# Shaping a minibinder around a tryptophan

A tryptophan, offering its broad aromatic ring from a helix, is the most distinctive residue at this site on a PH domain-containing protein from Gammaproteobacteria. A 79-residue minibinder meets the site with its second and third helices. All structures here, and all gains, losses and ties, are computed estimates rather than measurements.

Target: MTTAEHSEDFLRWYKALQQIAQQSESQWLVSADLNTHFGAYQKGLSPEEEFAELDELAQWRGCGCGGS

Starting binder: SPFLSLAERLLVAEIRREVPKLRKKMKKYGKRRPAARMEFDMLVRRLNRKMREGDVETAIKLHGMIRGLVEEVEALALQ

Predicted complex (target, then binder):
């Protein structure tokens, strides 16, 4: 009970983000440190939009071919 | 933006201190996982770029992914 990371709306949003990652077998993309994702919540991104950004940031495999 | 608040500067400083520790763990536990080591190196390069650009929000996300990758590799090595 100390900071903005304890907002009930934020915690609900974060749990939704975790569920999306779990459904996609990509739980490692979502940090256990709530502060990692708080900025996305404050900007008004949905959990789905935040997950899409995380997936894109991690998606080296599609670009690792170097255009070959 | 190149302008960083005090809180953002402190977060970047903490990330810079943690990455070498994460690299040590990846070196120790990722010896037989070259794909994981390549992914670690790619994520660290992106992290360093985002910190130089002042994109602290993205840097925080990348740092979280790097920790998650290292934790997964460590867990697999200790099984």
């Amino acid at each position: 009970m100390t900071t903005a990371e304890h907002s009930e709306d934020f915690l609900r949003w974060y749990k939704a983000l975790q569920q999306i990652a779990q459904q996609s077998e990509s739980q490692w993309l979502v940090s256990a440190d709530l502060n990692t994702h708080f900025g996305a919540y404050q900007k008004g991104l949905s959990p789905e939009e935040e997950f899409a950004e995380l997936d894109e940031l991690a998606q080296w495999r599609g670009c690792g071919c170097g255009g070959s | 933006s190149p302008f960083l608040s005090l809180a953002e500067r402190l977060l970047v400083a903490e990330i810079r201190r943690e990455v070498p520790k994460l690299r040590k763990k990846m070196k120790k536990y990722g010896k037989r996982r070259p794909a994981a080591r390549m992914e670690f190196d790619m994520l660290v390069r992106r992290l360093n770029r985002k910190m130089r650009e002042g994109d602290v929000e993205t840097a925080i996300k990348l740092h979280g992914m790097i920790r998650g990758l290292v934790e997964e590799v460590e867990a697999l090595a200790l099984q």

Each step applies mutations to the binder that is the running best, and is compared with it.

## Step 1. R46M

What happens when methionine replaces arginine on helix 2?

Result: R46M is predicted to impair binding. Binder Arg46 hydrogen-bonds to the backbone of target Leu57, which a methionine side chain cannot do. That may explain the loss, although the variant cannot be placed reliably.

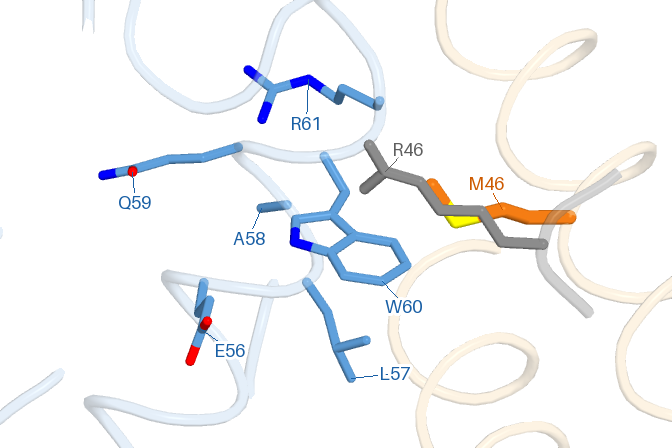
R46M near target Leu57 and Trp60, with the old side chain gray, the new one orange and target residues blue. Each close-up shows one of several predicted models, with close polar atoms joined by dashes; the text goes by what most predictions agree on, which may be fewer bonds.

## Step 2. E39V and L43W

How does helix 2 fare with a small valine and a bulky tryptophan?

Result: The pair ranks worse. Binder Glu39 and Leu43 both rest against target Trp28, and Glu39 also touches and hydrogen-bonds to target Trp60. The new shapes may spoil this fit, but their placement is uncertain.

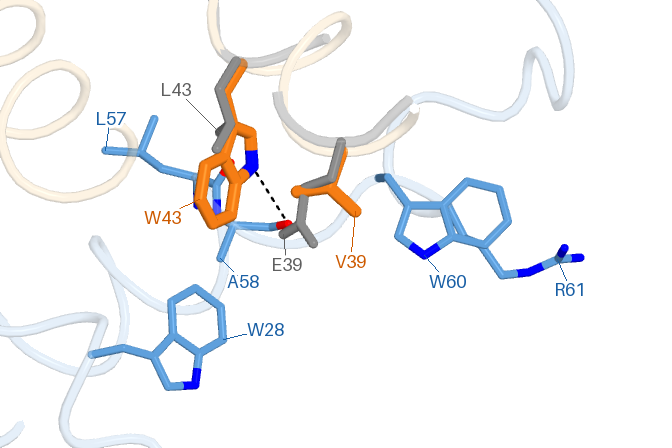
L43W and E39V near target Trp28 and Trp60.

## Step 3. M42L

Does exchanging methionine for branched leucine on helix 2 matter?

Result: The ranking is about the same, so M42L is not kept. The side chain trades target Trp60 for Cys63, while binder Glu39 stops packing against Trp60. The changes may roughly cancel.

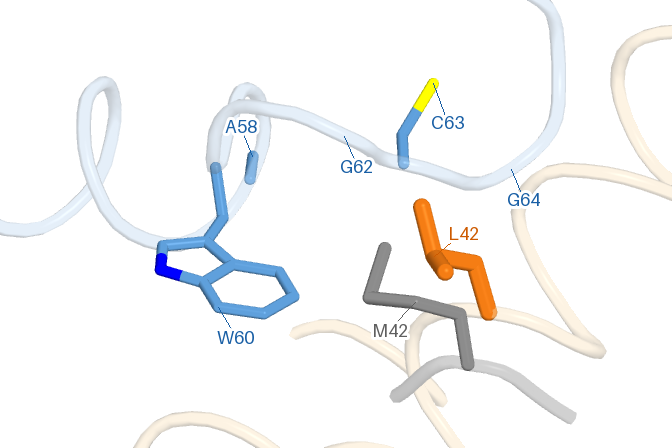
M42L near target Trp60 and Cys63.

## Step 4. E39M and R46K

What follows when helix 2 takes methionine for glutamate and lysine for arginine?

Result: This design is expected to be a far stronger binder and becomes the running best. Binder Met39 keeps contact with target Trp28 but gives up Trp60. Binder Lys46 hydrogen-bonds to the target backbone at Gln59 and Arg61 as well as Leu57, plausibly because its compact ammonium group fits among the carbonyls. Helix 3 loses some packing, and this step alone cannot divide the credit between the mutations.

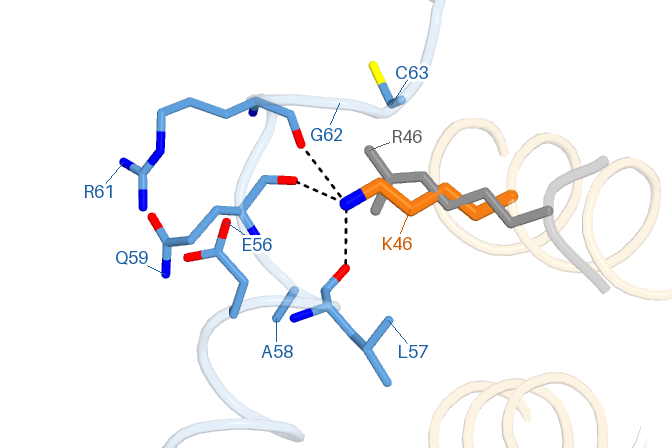
R46K near target Leu57, Gln59 and Arg61.

## Step 5. M65L

How does leucine compare with methionine on helix 3?

Result: Predicted binding is essentially unchanged, and binder Met65 stays. Leucine retains target Trp28, Leu29 and Leu57 and exchanges Ala58 for Leu54, suggesting that this hydrophobic patch accepts either shape. A new salt bridge from binder Arg67 to target Asp33 brings no evident net benefit.

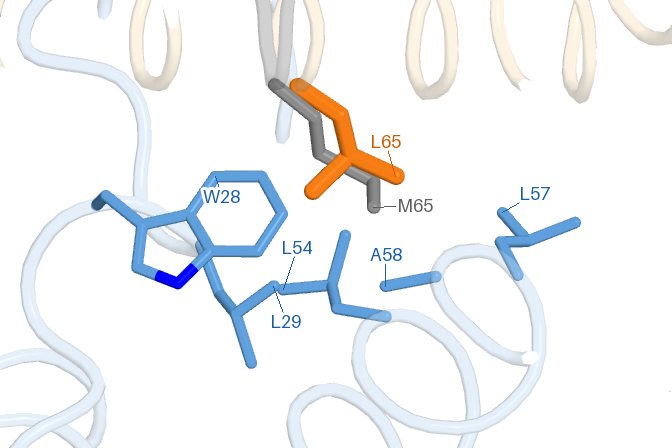
M65L among target Trp28, Leu29, Leu54 and Leu57.

## Step 6. K46H and G64E

What is the effect of histidine on helix 2 with glutamate on helix 3?

Result: The calculation strongly disfavors the pair and finds no dependable bound arrangement. Histidine may be too short to reproduce the backbone bonds of binder Lys46. Glutamate adds bulk and charge where binder Gly64 only grazes target Trp28 and Ser31. Either could be responsible.

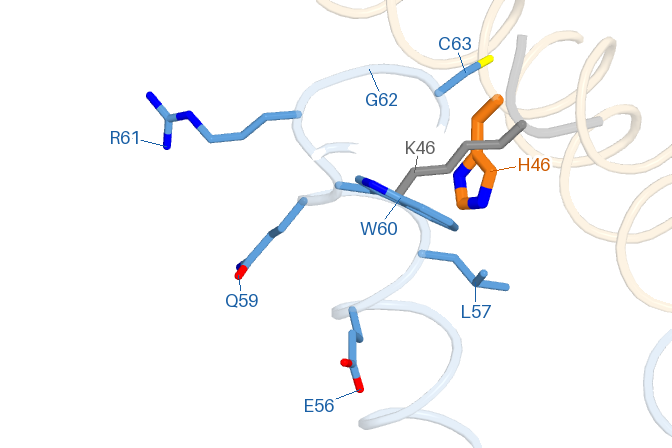
K46H near target Leu57, Gln59 and Arg61.

## Step 7. R49W and E57W

What if tryptophans replace charged residues on helices 2 and 3?

Result: The variant is expected to be a weaker binder. Binder Trp57 lies against target Gly39 and Lys43 but forfeits glutamate's salt bridge to that lysine, while binder Trp49 remains peripheral. The added packing perhaps fails to repay the lost charge pair.

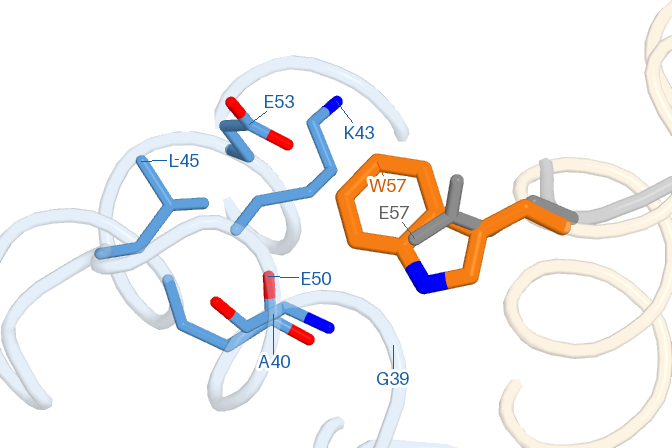
E57W near target Gly39 and Lys43.

## Step 8. R49L

What does leucine alone do at position 49 of helix 2?

Result: R49L ranks about level and is set aside. Arginine only brushes target Gly62 and Gly64, whereas leucine meets target Cys63. Further contacts appear elsewhere, so a longer set of contacts need not mean a better rank.

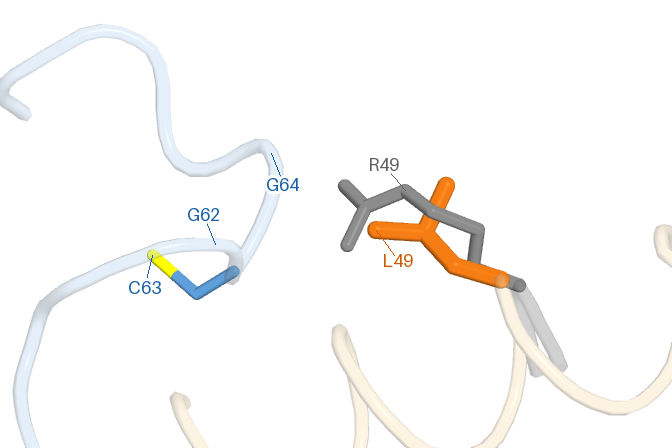
R49L near target Gly62, Cys63 and Gly64.

## Step 9. L69V

How does the design respond to a shorter hydrophobic side chain on helix 3?

Result: L69V ranks worse. Valine still touches target Trp28, but binder Leu43 loses its contact with the ring. Despite contacts gained elsewhere, leucine's reach seems to matter for packing around this tryptophan.

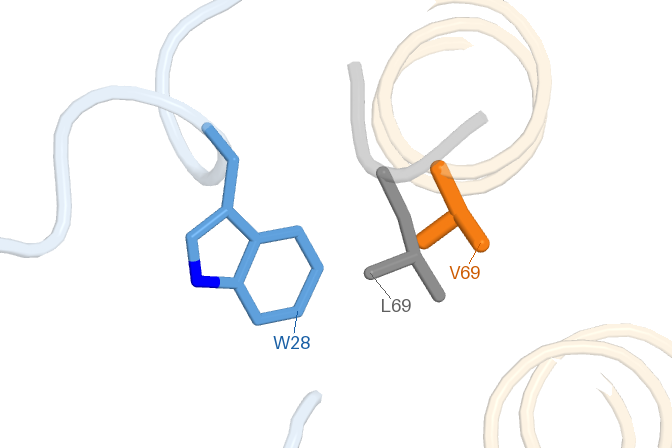
L69V beside target Trp28.

## Step 10. E72M

What comes of replacing glutamate with methionine farther along helix 3?

Result: E72M is predicted to improve binding and joins the running best. Glutamate scarcely reaches target Trp28, while methionine settles against it. A flexible, nonpolar side chain probably suits the aromatic surface better than a carboxylate.

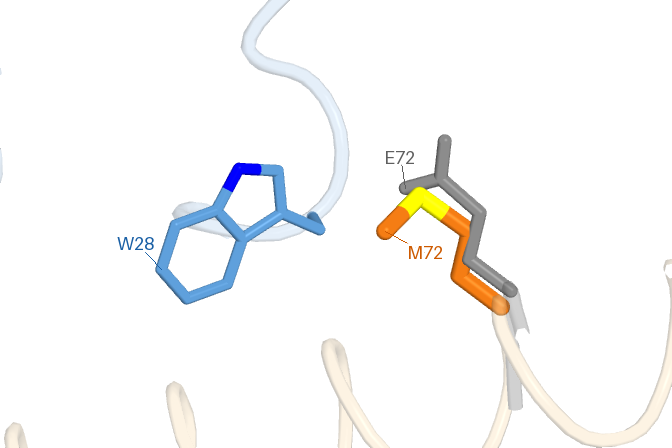
E72M beside target Trp28.

## Step 11. M39V, M42Y, R49T and L69F

How do two beta-branched and two aromatic residues fare across helices 2 and 3?

Result: The combination ranks far worse. Binder Val39 lets go of target Trp28, and binder Thr49 loses a backbone bond to target Gly62. Binder Tyr42 engages target Gln59 and Trp60, and binder Phe69 maintains contact with Trp28. However, binder Lys46 loses its bonds to target Gln59 and Arg61. No single mutation can be blamed.

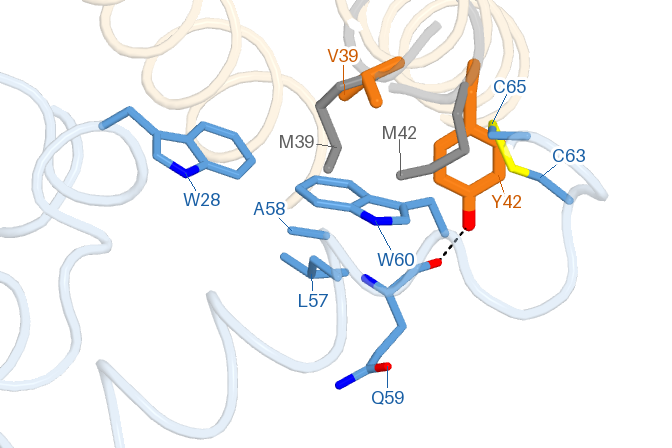
M42Y and M39V near target Trp28, Gln59 and Trp60.

## Step 12. K46R

What happens if binder position 46 alone returns to arginine?

Result: The reversal is disfavored by the calculation. Arginine bonds to the backbone of target Leu57 and Gln59 but misses Arg61, and binder Arg49 loses its bond to target Gly62. With charge conserved, side-chain shape is the likely difference, suggesting that lysine contributes to the gain in step 4.

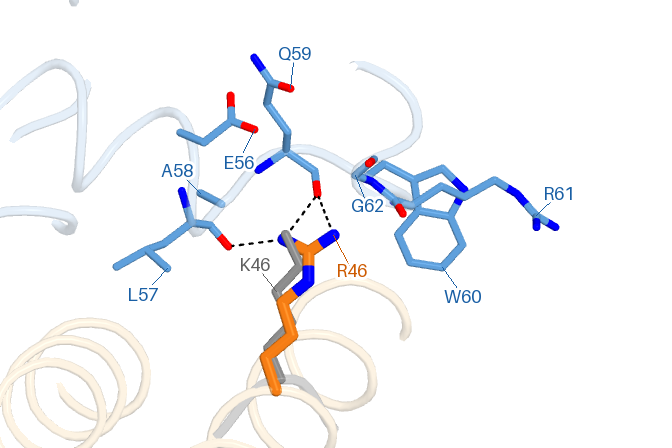
K46R near target Leu57, Gln59 and Arg61.

## Step 13. M39Q, R52E, E57A and K61Q

What follows from redistributing charge and polarity on helices 2 and 3?

Result: A much weaker binder is expected. Binder Ala57 drops the salt bridge to target Lys43, and binder Gln61 replaces bridges to target Glu50 and Glu53 with hydrogen bonding to Glu50. Binder Gln39 still meets target Trp28, and position 52 stays out of contact. The lost charge pairs are a plausible cause, though not an isolated one.

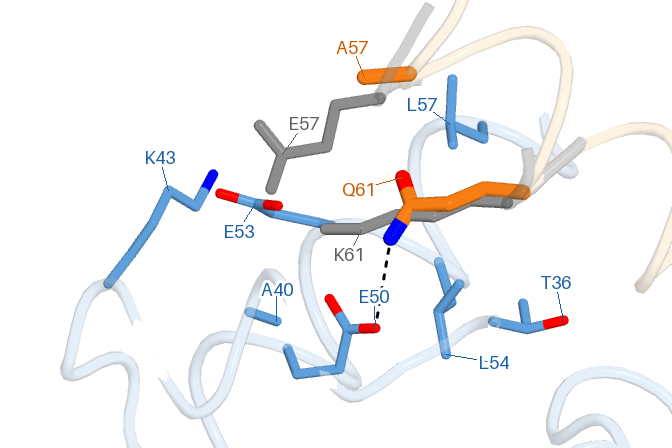
K61Q and E57A near target Lys43, Glu50 and Glu53.

## Step 14. V12F, E18D, A36D and R67E

How do mutations spread over all three helices affect the design?

Result: The set is favored by the calculation and becomes the running best. Binder positions 12, 18 and 36 have no lasting target contact before or after. R67E removes a hydrogen bond to target Ser31, and backbone bonds to target Arg61 and Gly62 also disappear. The contacts do not explain this gain.

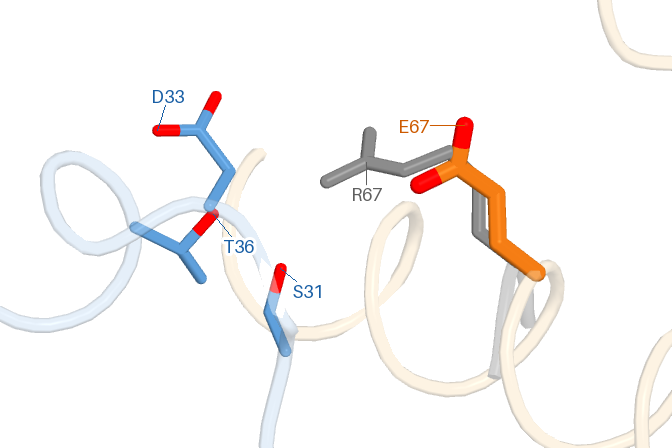
R67E near target Ser31, Asp33 and Thr36.

## Step 15. L43M and G64E

What does methionine on helix 2 do alongside glutamate on helix 3?

Result: The pair is predicted to impair binding severely. Binder Met43 keeps target Trp28 and adds Ala58. Binder Glu64 hydrogen-bonds to target Ser31 but sits near the negative charge of Asp33. Repulsion or crowding would also fit step 6, although G64E is not tested alone.

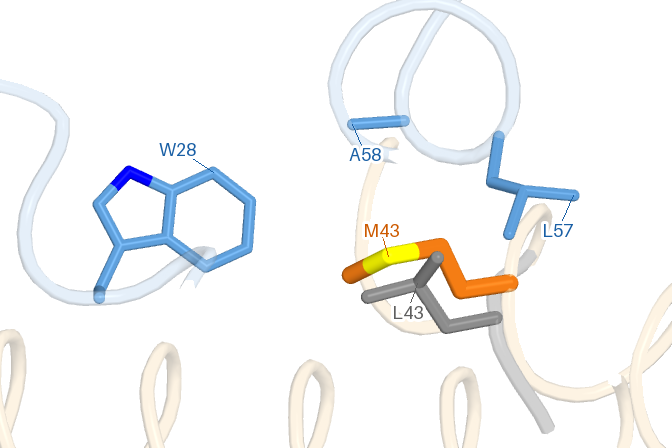
L43M near target Trp28, Leu57 and Ala58.

## Step 16. M42L, R45E, K61R and M65E

What if two conservative swaps accompany two new glutamates on helices 2 and 3?

Result: The variant ranks far worse, and its position on the target is unresolved. M65E puts a charge where methionine meets nonpolar target Leu29, Leu57 and Ala58, which is probably costly. K61R could also disturb the salt bridges to target Glu50 and Glu53, and the other mutations alter the surroundings of target Trp60.

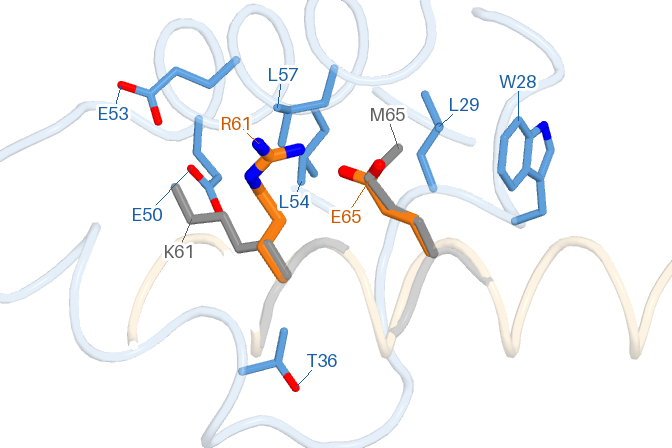
K61R and M65E, overlaid on the earlier design's pose, near target Leu29, Glu50, Glu53 and Leu57.

## Step 17. R32K

Does swapping one positive residue for another in a binder loop matter?

Result: The calculation is about neutral, and binder Arg32 stays. Neither side chain engages the target consistently, which fits the lack of effect.

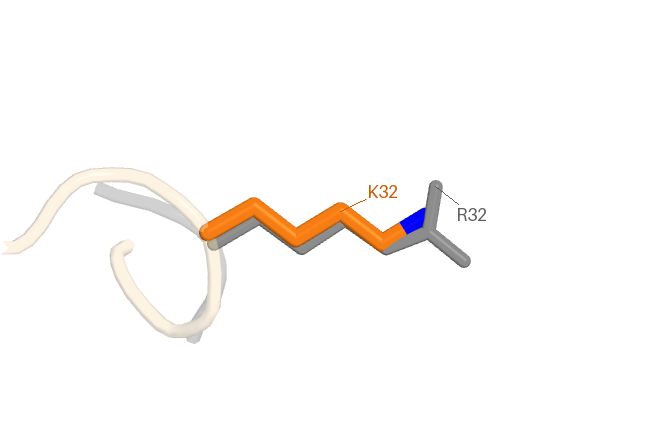
R32K, with no target residue near enough to draw.

## Step 18. R49P and E57D

How does proline in helix 2 combine with a shorter acid on helix 3?

Result: The pair roughly ties with the running best and is not adopted. Binder Asp57 preserves the salt bridge to target Lys43 while giving up Gly39 and Ala40. Binder Pro49 stays clear of the target. Proline usually strains helices, but gains elsewhere, including a restored bond from binder Lys46 to target Arg61, may compensate.

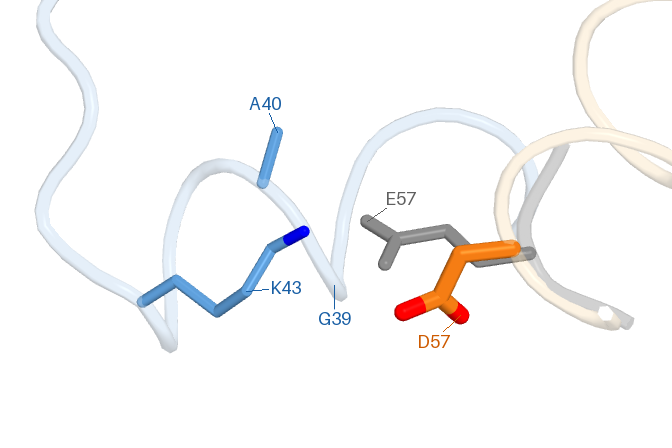
E57D near target Gly39, Ala40 and Lys43.

## Step 19. L43I and K46R

What do two conservative mutations on helix 2 do together?

Result: They are heavily disfavored by the calculation. Binder Ile43 still meets target Trp28, but binder Arg46 loses the backbone bonds and only skims the surface. Packing against target Ala58 and Trp60 also thins. This agrees with step 12, though isoleucine may share the blame.

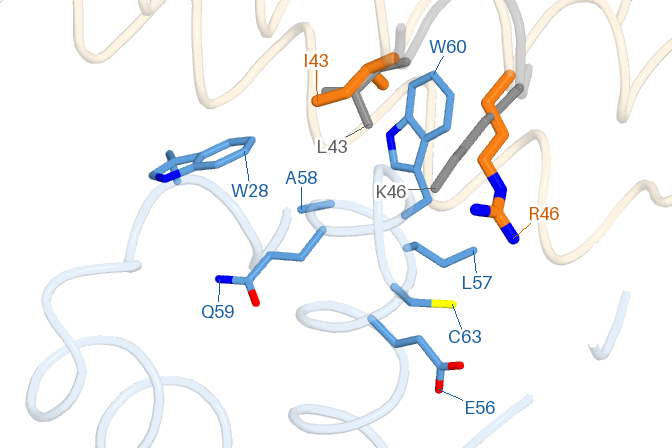
K46R and L43I near target Trp28, Leu57 and Trp60.

## What this target wants

The overall best is the design from step 14. It carries V12F, E18D, A36D, E39M, R46K, R67E and E72M, ranks far better than the start and has a confidently predicted interface.

Final binder: SPFLSLAERLLFAEIRRDVPKLRKKMKKYGKRRPADRMMFDMLVRKLNRKMREGDVETAIKLHGMIEGLVEMVEALALQ

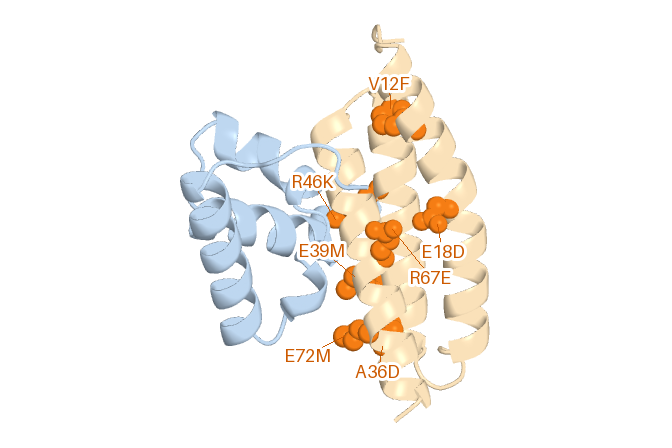
The final complex, with the target pale blue, the binder pale orange and side chains that differ from the start as orange spheres.

The predictions favor nonpolar side chains around target Trp28, supplied by binder Met39, Leu43, Leu69 and Met72. Binder Met38 and Met42 cover target Trp60, while binder Met65 lies against target Leu29, Leu57 and Ala58. Leucine does about as well at positions 42 and 65.

Among polar contacts, they favor lysine at binder position 46, bonding to the backbone of target Leu57 and Gln59. Less directly, the combined mutations support an acid at binder position 57 facing target Lys43, and binder Lys61 facing target Glu50 and Glu53.

The calculations argue against replacing binder Lys46, even with arginine, or shortening binder Leu69 to valine. They also disfavor combinations that remove the salt bridges or put glutamate at binder position 64, near target Asp33, or position 65, in the hydrophobic patch.